Engineer: This site mixes exposed hydrophobic side chains and a strand's backbone groups with arginines and glutamates. How does a binder cover the greasy parts while satisfying the polar ones? The target is a ferrous iron transporter FeoA-like domain-containing protein from a Planctomycetota bacterium.

Target: MSPSEPSLATLALNHRGIVREVVGNGAAADRLRELGLTRGTSVELLRQAPFGGPMIFSLRGYQLCLRPTEAAKVLVGLSTSPQ

Starting 94-residue minibinder: MDKFIEKFMNDPELRKKWLDRAKKVLKEKGYDTSEVKEENLAYAPPEGVSEEDIKKEPPKVDVEEEPNGLWIYLYGKKPPEPLVVLTVPKKKLQ

Structure prediction before any mutation:
Amino acid sequence: MSPSEPSLATLALNHRGIVREVVGNGAAADRLRELGLTRGTSVELLRQAPFGGPMIFSLRGYQLCLRPTEAAKVLVGLSTSPQ
Amino acid sequence: MDKFIEKFMNDPELRKKWLDRAKKVLKEKGYDTSEVKEENLAYAPPEGVSEEDIKKEPPKVDVEEEPNGLWIYLYGKKPPEPLVVLTVPKKKLQ
């Protein structure tokens, strides 16, 4: 059983997610973390080009443009209480 | 923070230069530019972008009309990835 996990690629327009993690340990994943997509970052989807086009997100006072394949690597969730 | 994003965020003359280039291309293509705003600037830097190449070369600009508005892609020397994306909502084009 392998349900899909929520990611930046699954956000609805004008909805927010909190970054949980970036999938993978290679250069592509490291690049996404360098761009500010780190655990706990609040990210909002602002615009998306149709038909699998690029997505524009707001985070940390700036905007990033990511392809859906890149956004799918960034898992998100609801805020949880610290333990 | 990414070095390209940090440099671009801290250099208003660079942002204006790129914005002005986008406006010039849009005017040549017959588009109104009054809604081309710095606040709609989004970053998309690929790996390995040279700071010198960004400052020495004007960006290549591609414009795509989409159902939700104009999408304006600004490229450095290393296509096929844009470095910056600007958008103009559909309602603002009329």

Analyst: None of these binders has been made or assayed; structures and outcomes alike are predictions.

Engineer: Binder Glu66 rests against target Pro50. Does Glu66Asp gain or lose affinity?

Analyst: Neither; predicted affinity is conserved. Aspartate still reaches Pro50, so the extra length seems dispensable. The start remains the running best.

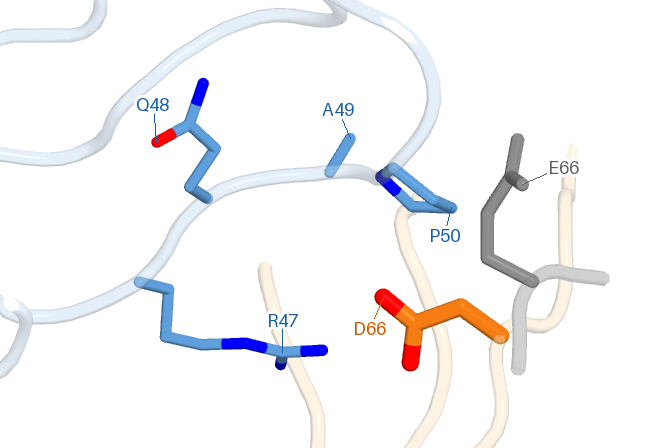
Glu66Asp near target Gln48 and Pro50, with the old side chain gray, the new orange and target residues blue. Here and below, any dashes link polar atoms that lie close in one sampled model; only those that persist from model to model count as bonds in the text.

Engineer: Binder Asn40 grazes target Gln63, and Thr87 hydrogen-bonds to target Arg47. How does Asn40Lys+Thr87Val change affinity?

Analyst: It is predicted to raise it, and both mutations carry forward. Lysine still grazes Gln63, while valine lies against Arg47 without the hydrogen bond. Valine may suit arginine's hydrocarbon stem, but either mutation could be responsible.

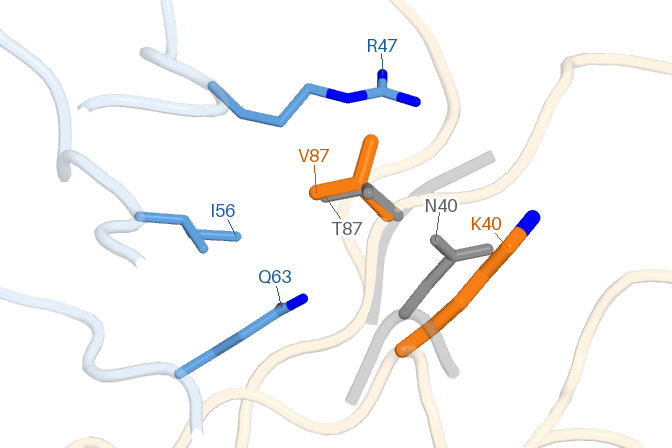
Asn40Lys+Thr87Val with target Arg47, Ile56 and Gln63.

Engineer: Binder Ala44 touches target Cys65, Glu81 pairs with target Arg67, and Val49 has no steady partner. Does Lys40Ser+Ala44Glu+Val49Asn+Glu81Gly enhance affinity?

Analyst: No, predicted affinity is greatly diminished, and no reliable binding mode emerges. Burying a charge beside Cys65 might contribute.

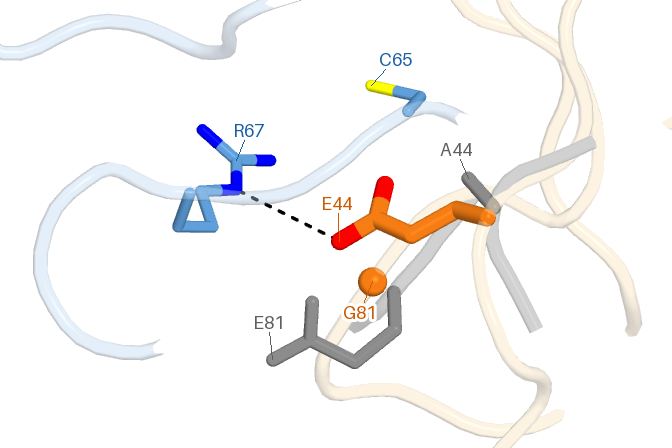
Ala44Glu+Glu81Gly with target Cys65 and Arg67.

Engineer: Binder Trp71, on the third strand, covers target Arg47, Gln48, Ala49, Pro54 and Ile56; binder Leu41 brushes target Gln63. What is the impact of Leu41Lys+Trp71Gln?

Analyst: Computed binding strength falls sharply, leaving the binder's placement uncertain. Losing the broad indole ring is a plausible cause, though not isolated.

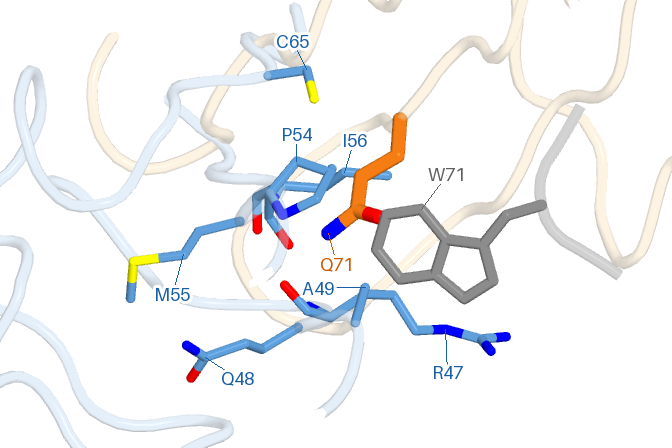
Trp71Gln laid onto the earlier pose, with target Arg47, Pro54 and Ile56.

Engineer: Binder Tyr43 pairs its backbone with target Gln63 and Cys65, and binder Ile5 skims target Leu35, Tyr62 and Leu64. Is Ile5Trp+Leu41Gln+Tyr43Val+Trp71Lys better, worse or tied?

Analyst: Far worse in the predictions, with no dependable complex. Lysine would bring positive charge near target Arg47, but the other mutations cloud the cause.

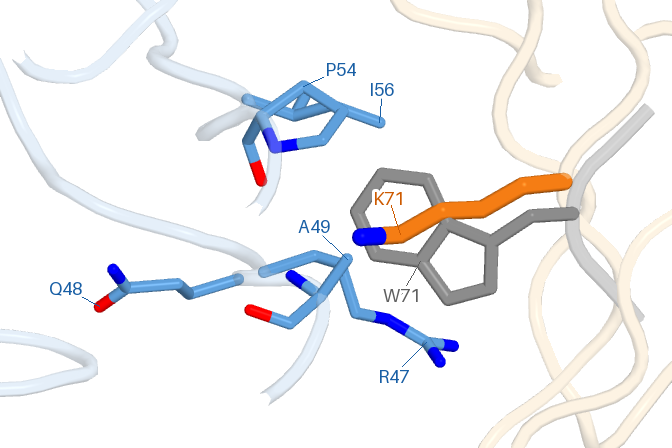
Trp71Lys laid onto the earlier pose, with target Arg47, Pro54 and Ile56.

Engineer: Does Trp71Leu+Glu81Asp, altering that same ring and the salt bridge to target Arg67, gain or lose affinity?

Analyst: It loses predicted affinity. Leucine retains only target Ala49 and Pro54, and aspartate drops the bridge. Both replacements may lack reach.

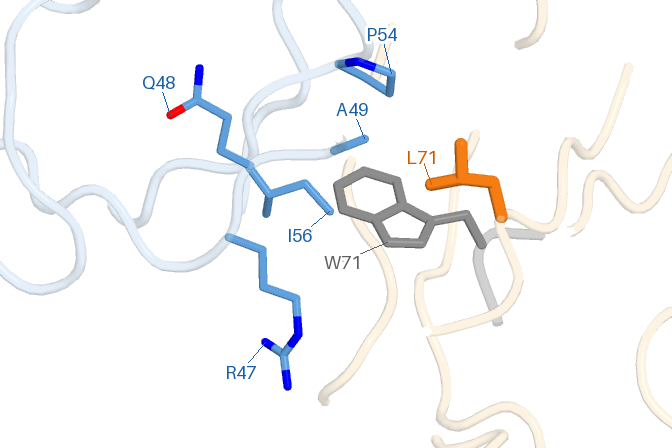
Trp71Leu with target Ala49, Pro54 and Ile56.

Engineer: Binder Met9, in the first helix, meets target Tyr62, and binder Val85 meets target Cys65. How does Met9Phe+Val85Leu change affinity?

Analyst: It is expected to lower it greatly. Both contacts persist, and leucine adds target Ile56, so these contacts don't explain the drop.

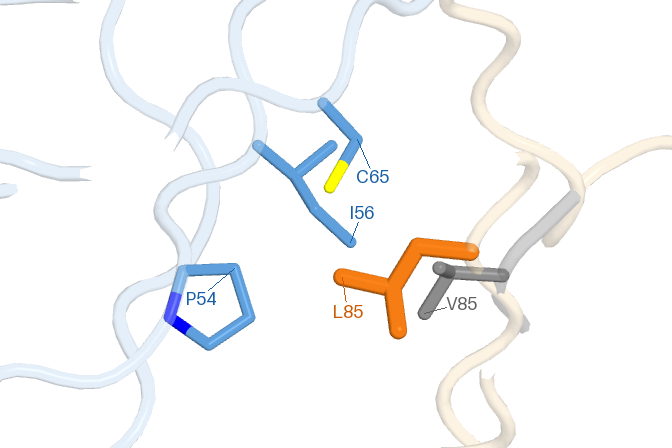
Val85Leu with target Pro54, Ile56 and Cys65.

Engineer: Binder Asp2 forms a salt bridge with target Arg31, which binder Pro45 also touches; Phe4 and Ile72 have no steady target contact. Does Asp2Ser+Phe4Tyr+Pro45Asn+Ile72Val enhance affinity?

Analyst: Yes, predicted affinity is enhanced, making this the running best. Binder Asn45 settles against target Leu35, which Ser2 grazes. Binder Glu47 now pairs with Arg31, and Met1 bonds to target Glu34's backbone, while the bridge to target Arg67 disappears. The loops may fit better, though no single mutation earns the credit.

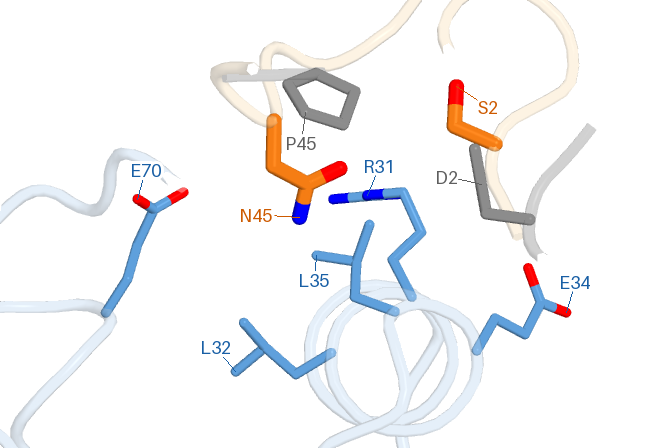
Asp2Ser+Pro45Asn with target Arg31, Glu34 and Leu35.

Engineer: Binder Met9 now only brushes target Tyr62, while Trp71 keeps its patch. What does Met9Tyr+Trp71Tyr do to binding strength?

Analyst: Modelled strength decreases steeply. Binder Tyr9 skims target Gly61 and Tyr62. Binder Tyr71 hydrogen-bonds to target Ala49's backbone but leaves the remaining patch, suggesting that an aromatic ring alone is insufficient.

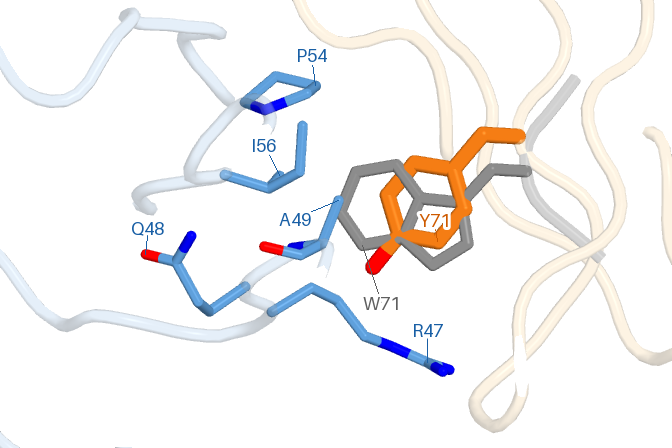
Trp71Tyr with target Ala49, Pro54 and Ile56.

Engineer: Binder Glu39, in a loop, hydrogen-bonds through its backbone to target Gln63. Is Glu39Arg better, worse or tied?

Analyst: Far worse, as computed. Arginine holds no steady contact, and binder contacts with target Glu34, Leu35 and Gln48 also go. Since the original bond used backbone, the charge reversal may act by shifting the loop.

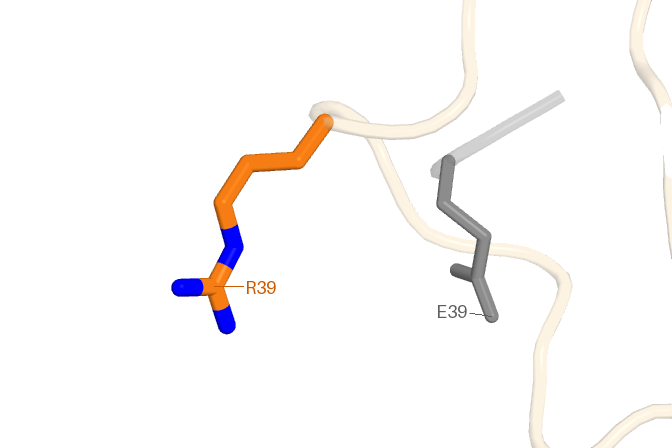
Glu39Arg, with no target residue close enough to draw.

Engineer: Binder Pro46 currently has no stable target contact. Does Pro46Val gain or lose affinity?

Analyst: It gains predicted affinity and is kept. Valine has no steady partner either, but neighboring Asn45 now touches and hydrogen-bonds to target Glu70. Removing proline's ring probably lets the loop adjust.

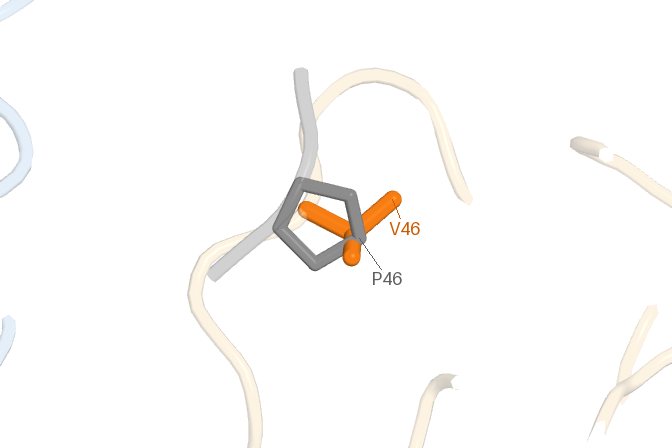
Pro46Val, with no target residue near enough to show.

Engineer: Binder Ala42, on the first strand, sits against target Ile56 and Gln63; binder Tyr73 grazes target Pro54. How does Ala42Leu+Tyr73Met change affinity?

Analyst: Predicted affinity plunges, and the binder finds no convincing position. Leucine may be too bulky where the strands meet, although the methionine could also matter.

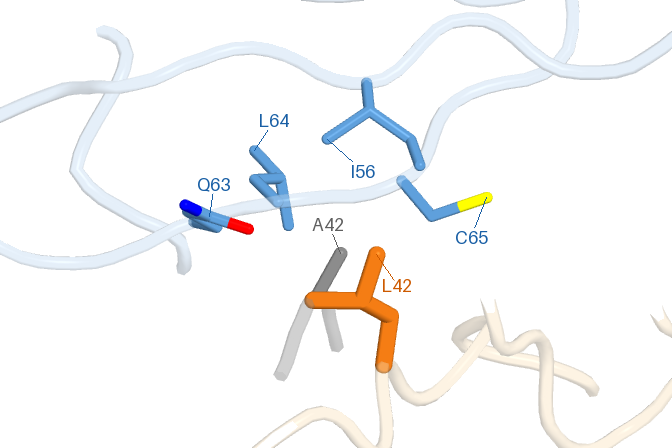
Ala42Leu with target Ile56, Gln63 and Cys65.

Engineer: Binder Ile5 lightly touches target Leu35, as binder Lys40 and Leu41 do target Gln63, and binder Pro67 does target Pro50. Does Ile5Val+Lys40Arg+Leu41Met+Pro67Leu enhance affinity?

Analyst: No, modelled affinity is diminished. Valine nestles against Leu35, but binder Arg40 approaches target Arg47, and Leu67 leaves Pro50. Repulsion between the arginines is one possible contributor.

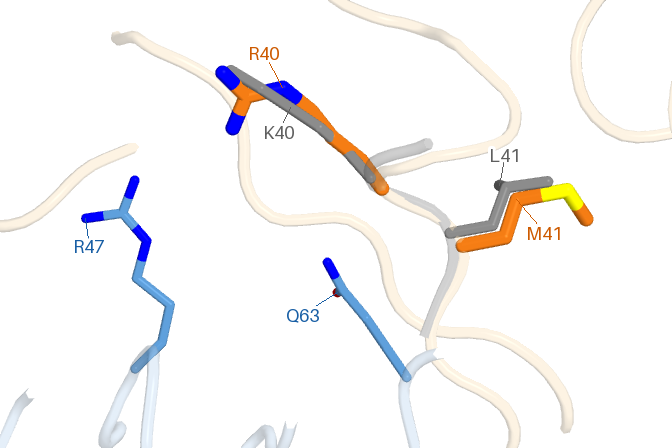
Lys40Arg+Leu41Met with target Arg47 and Gln63.

Engineer: What is the impact of Lys40Glu alone, at that glancing contact with target Gln63?

Analyst: Predicted binding strength decreases greatly. Glutamate forms a salt bridge with target Arg47, yet binder Asn45 loses target Leu35 and Glu70. The new pairing may pull the binder away from a better fit.

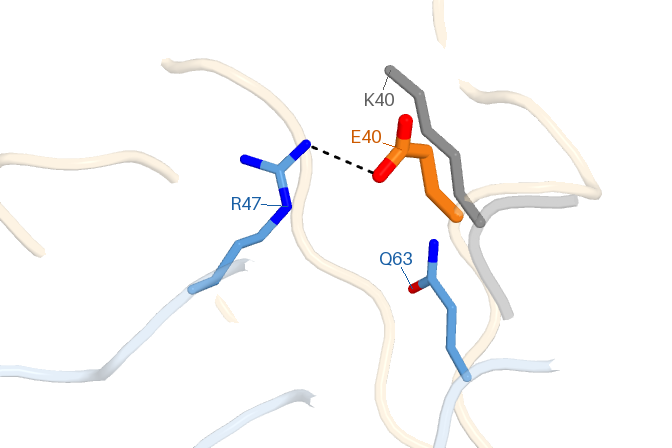
Lys40Glu with target Arg47 and Gln63.

Engineer: Binder Glu39 and Ala42 both contact target Gln63. Is Glu39Asn+Ala42Tyr better, worse or tied?

Analyst: Far worse by prediction, with no trustworthy arrangement. Crowding at binder position 42 would fit the leucine result, but losing Glu39 may also hurt.

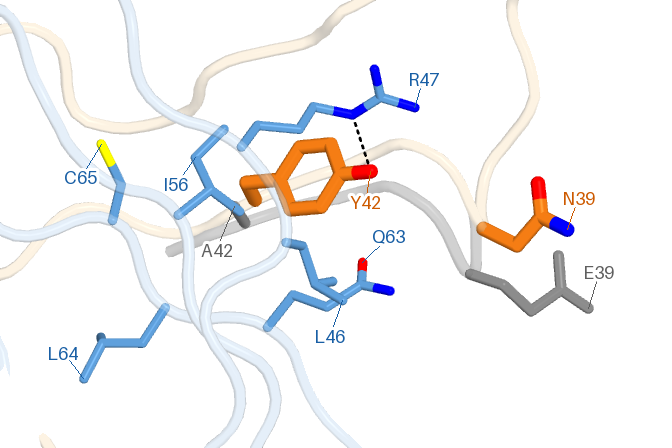
Glu39Asn+Ala42Tyr with target Ile56, Gln63 and Cys65.

Engineer: Binder Asn45 bonds to target Glu70, and Asn68 to target Gln48's backbone; Leu41 and Val85 still border target Gln63 and Cys65, respectively. Does Leu41Thr+Asn45Lys+Asn68Leu+Val85Leu gain or lose affinity?

Analyst: It loses heavily in the predictions, and its contacts are unresolved. Disrupting Asn45's fit could contribute, as could Val85Leu, shared with an earlier weakened mutant.

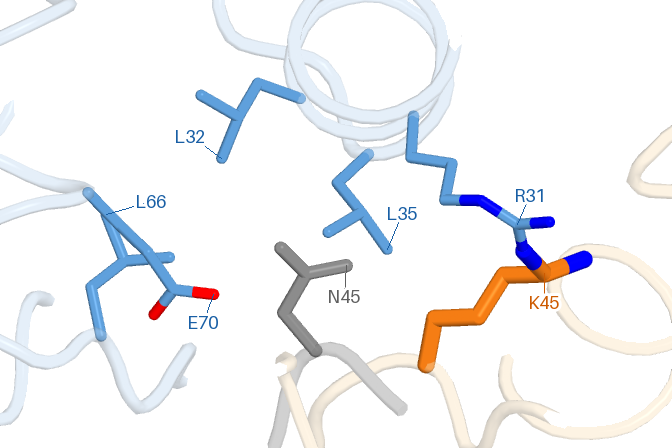
Asn45Lys with target Arg31, Leu35 and Glu70.

Engineer: How does Asn68Gln, at that bond to target Gln48, change affinity?

Analyst: It is expected to leave it about unchanged, so the running best stands. Glutamine makes no steady contact, suggesting the bond adds little.

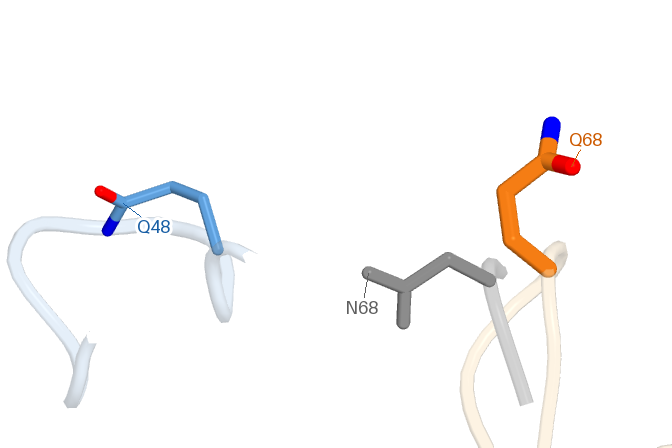
Asn68Gln with target Gln48.

Engineer: Which design is best overall?

Analyst: The one carrying Asp2Ser+Phe4Tyr+Asn40Lys+Pro45Asn+Pro46Val+Ile72Val+Thr87Val. It is predicted to bind far better than the start, with a confidently modelled interface.

Final sequence: MSKYIEKFMNDPELRKKWLDRAKKVLKEKGYDTSEVKEEKLAYANVEGVSEEDIKKEPPKVDVEEEPNGLWVYLYGKKPPEPLVVLVVPKKKLQ

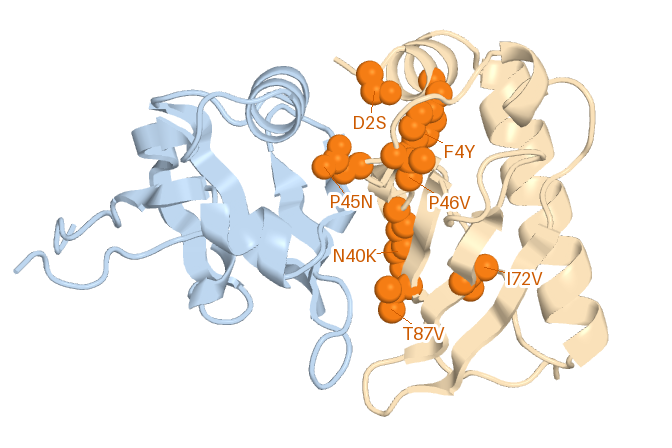
The final complex, target pale blue and binder pale orange, with side chains that differ from the start as orange spheres.

Engineer: What does this target want from a binder?

Analyst: The predictions favor a strand pairing through binder Tyr43's backbone with target Gln63 and Cys65, with small Ala42 beside it. They favor broad Trp71 over the patch around target Pro54 and Ile56, and compact valines at binder positions 85 and 87. In the binder's loops, they favor Glu39, Lys40, Asn45 facing target Glu70, valine over proline at 46, and Glu47 pairing with target Arg31.

They disfavor reversing the charge at binder position 39 or 40, even for a new salt bridge. Shrinking binder residue 71 or enlarging 42 or 85 also looks unfavorable, though that evidence comes only from combined mutations.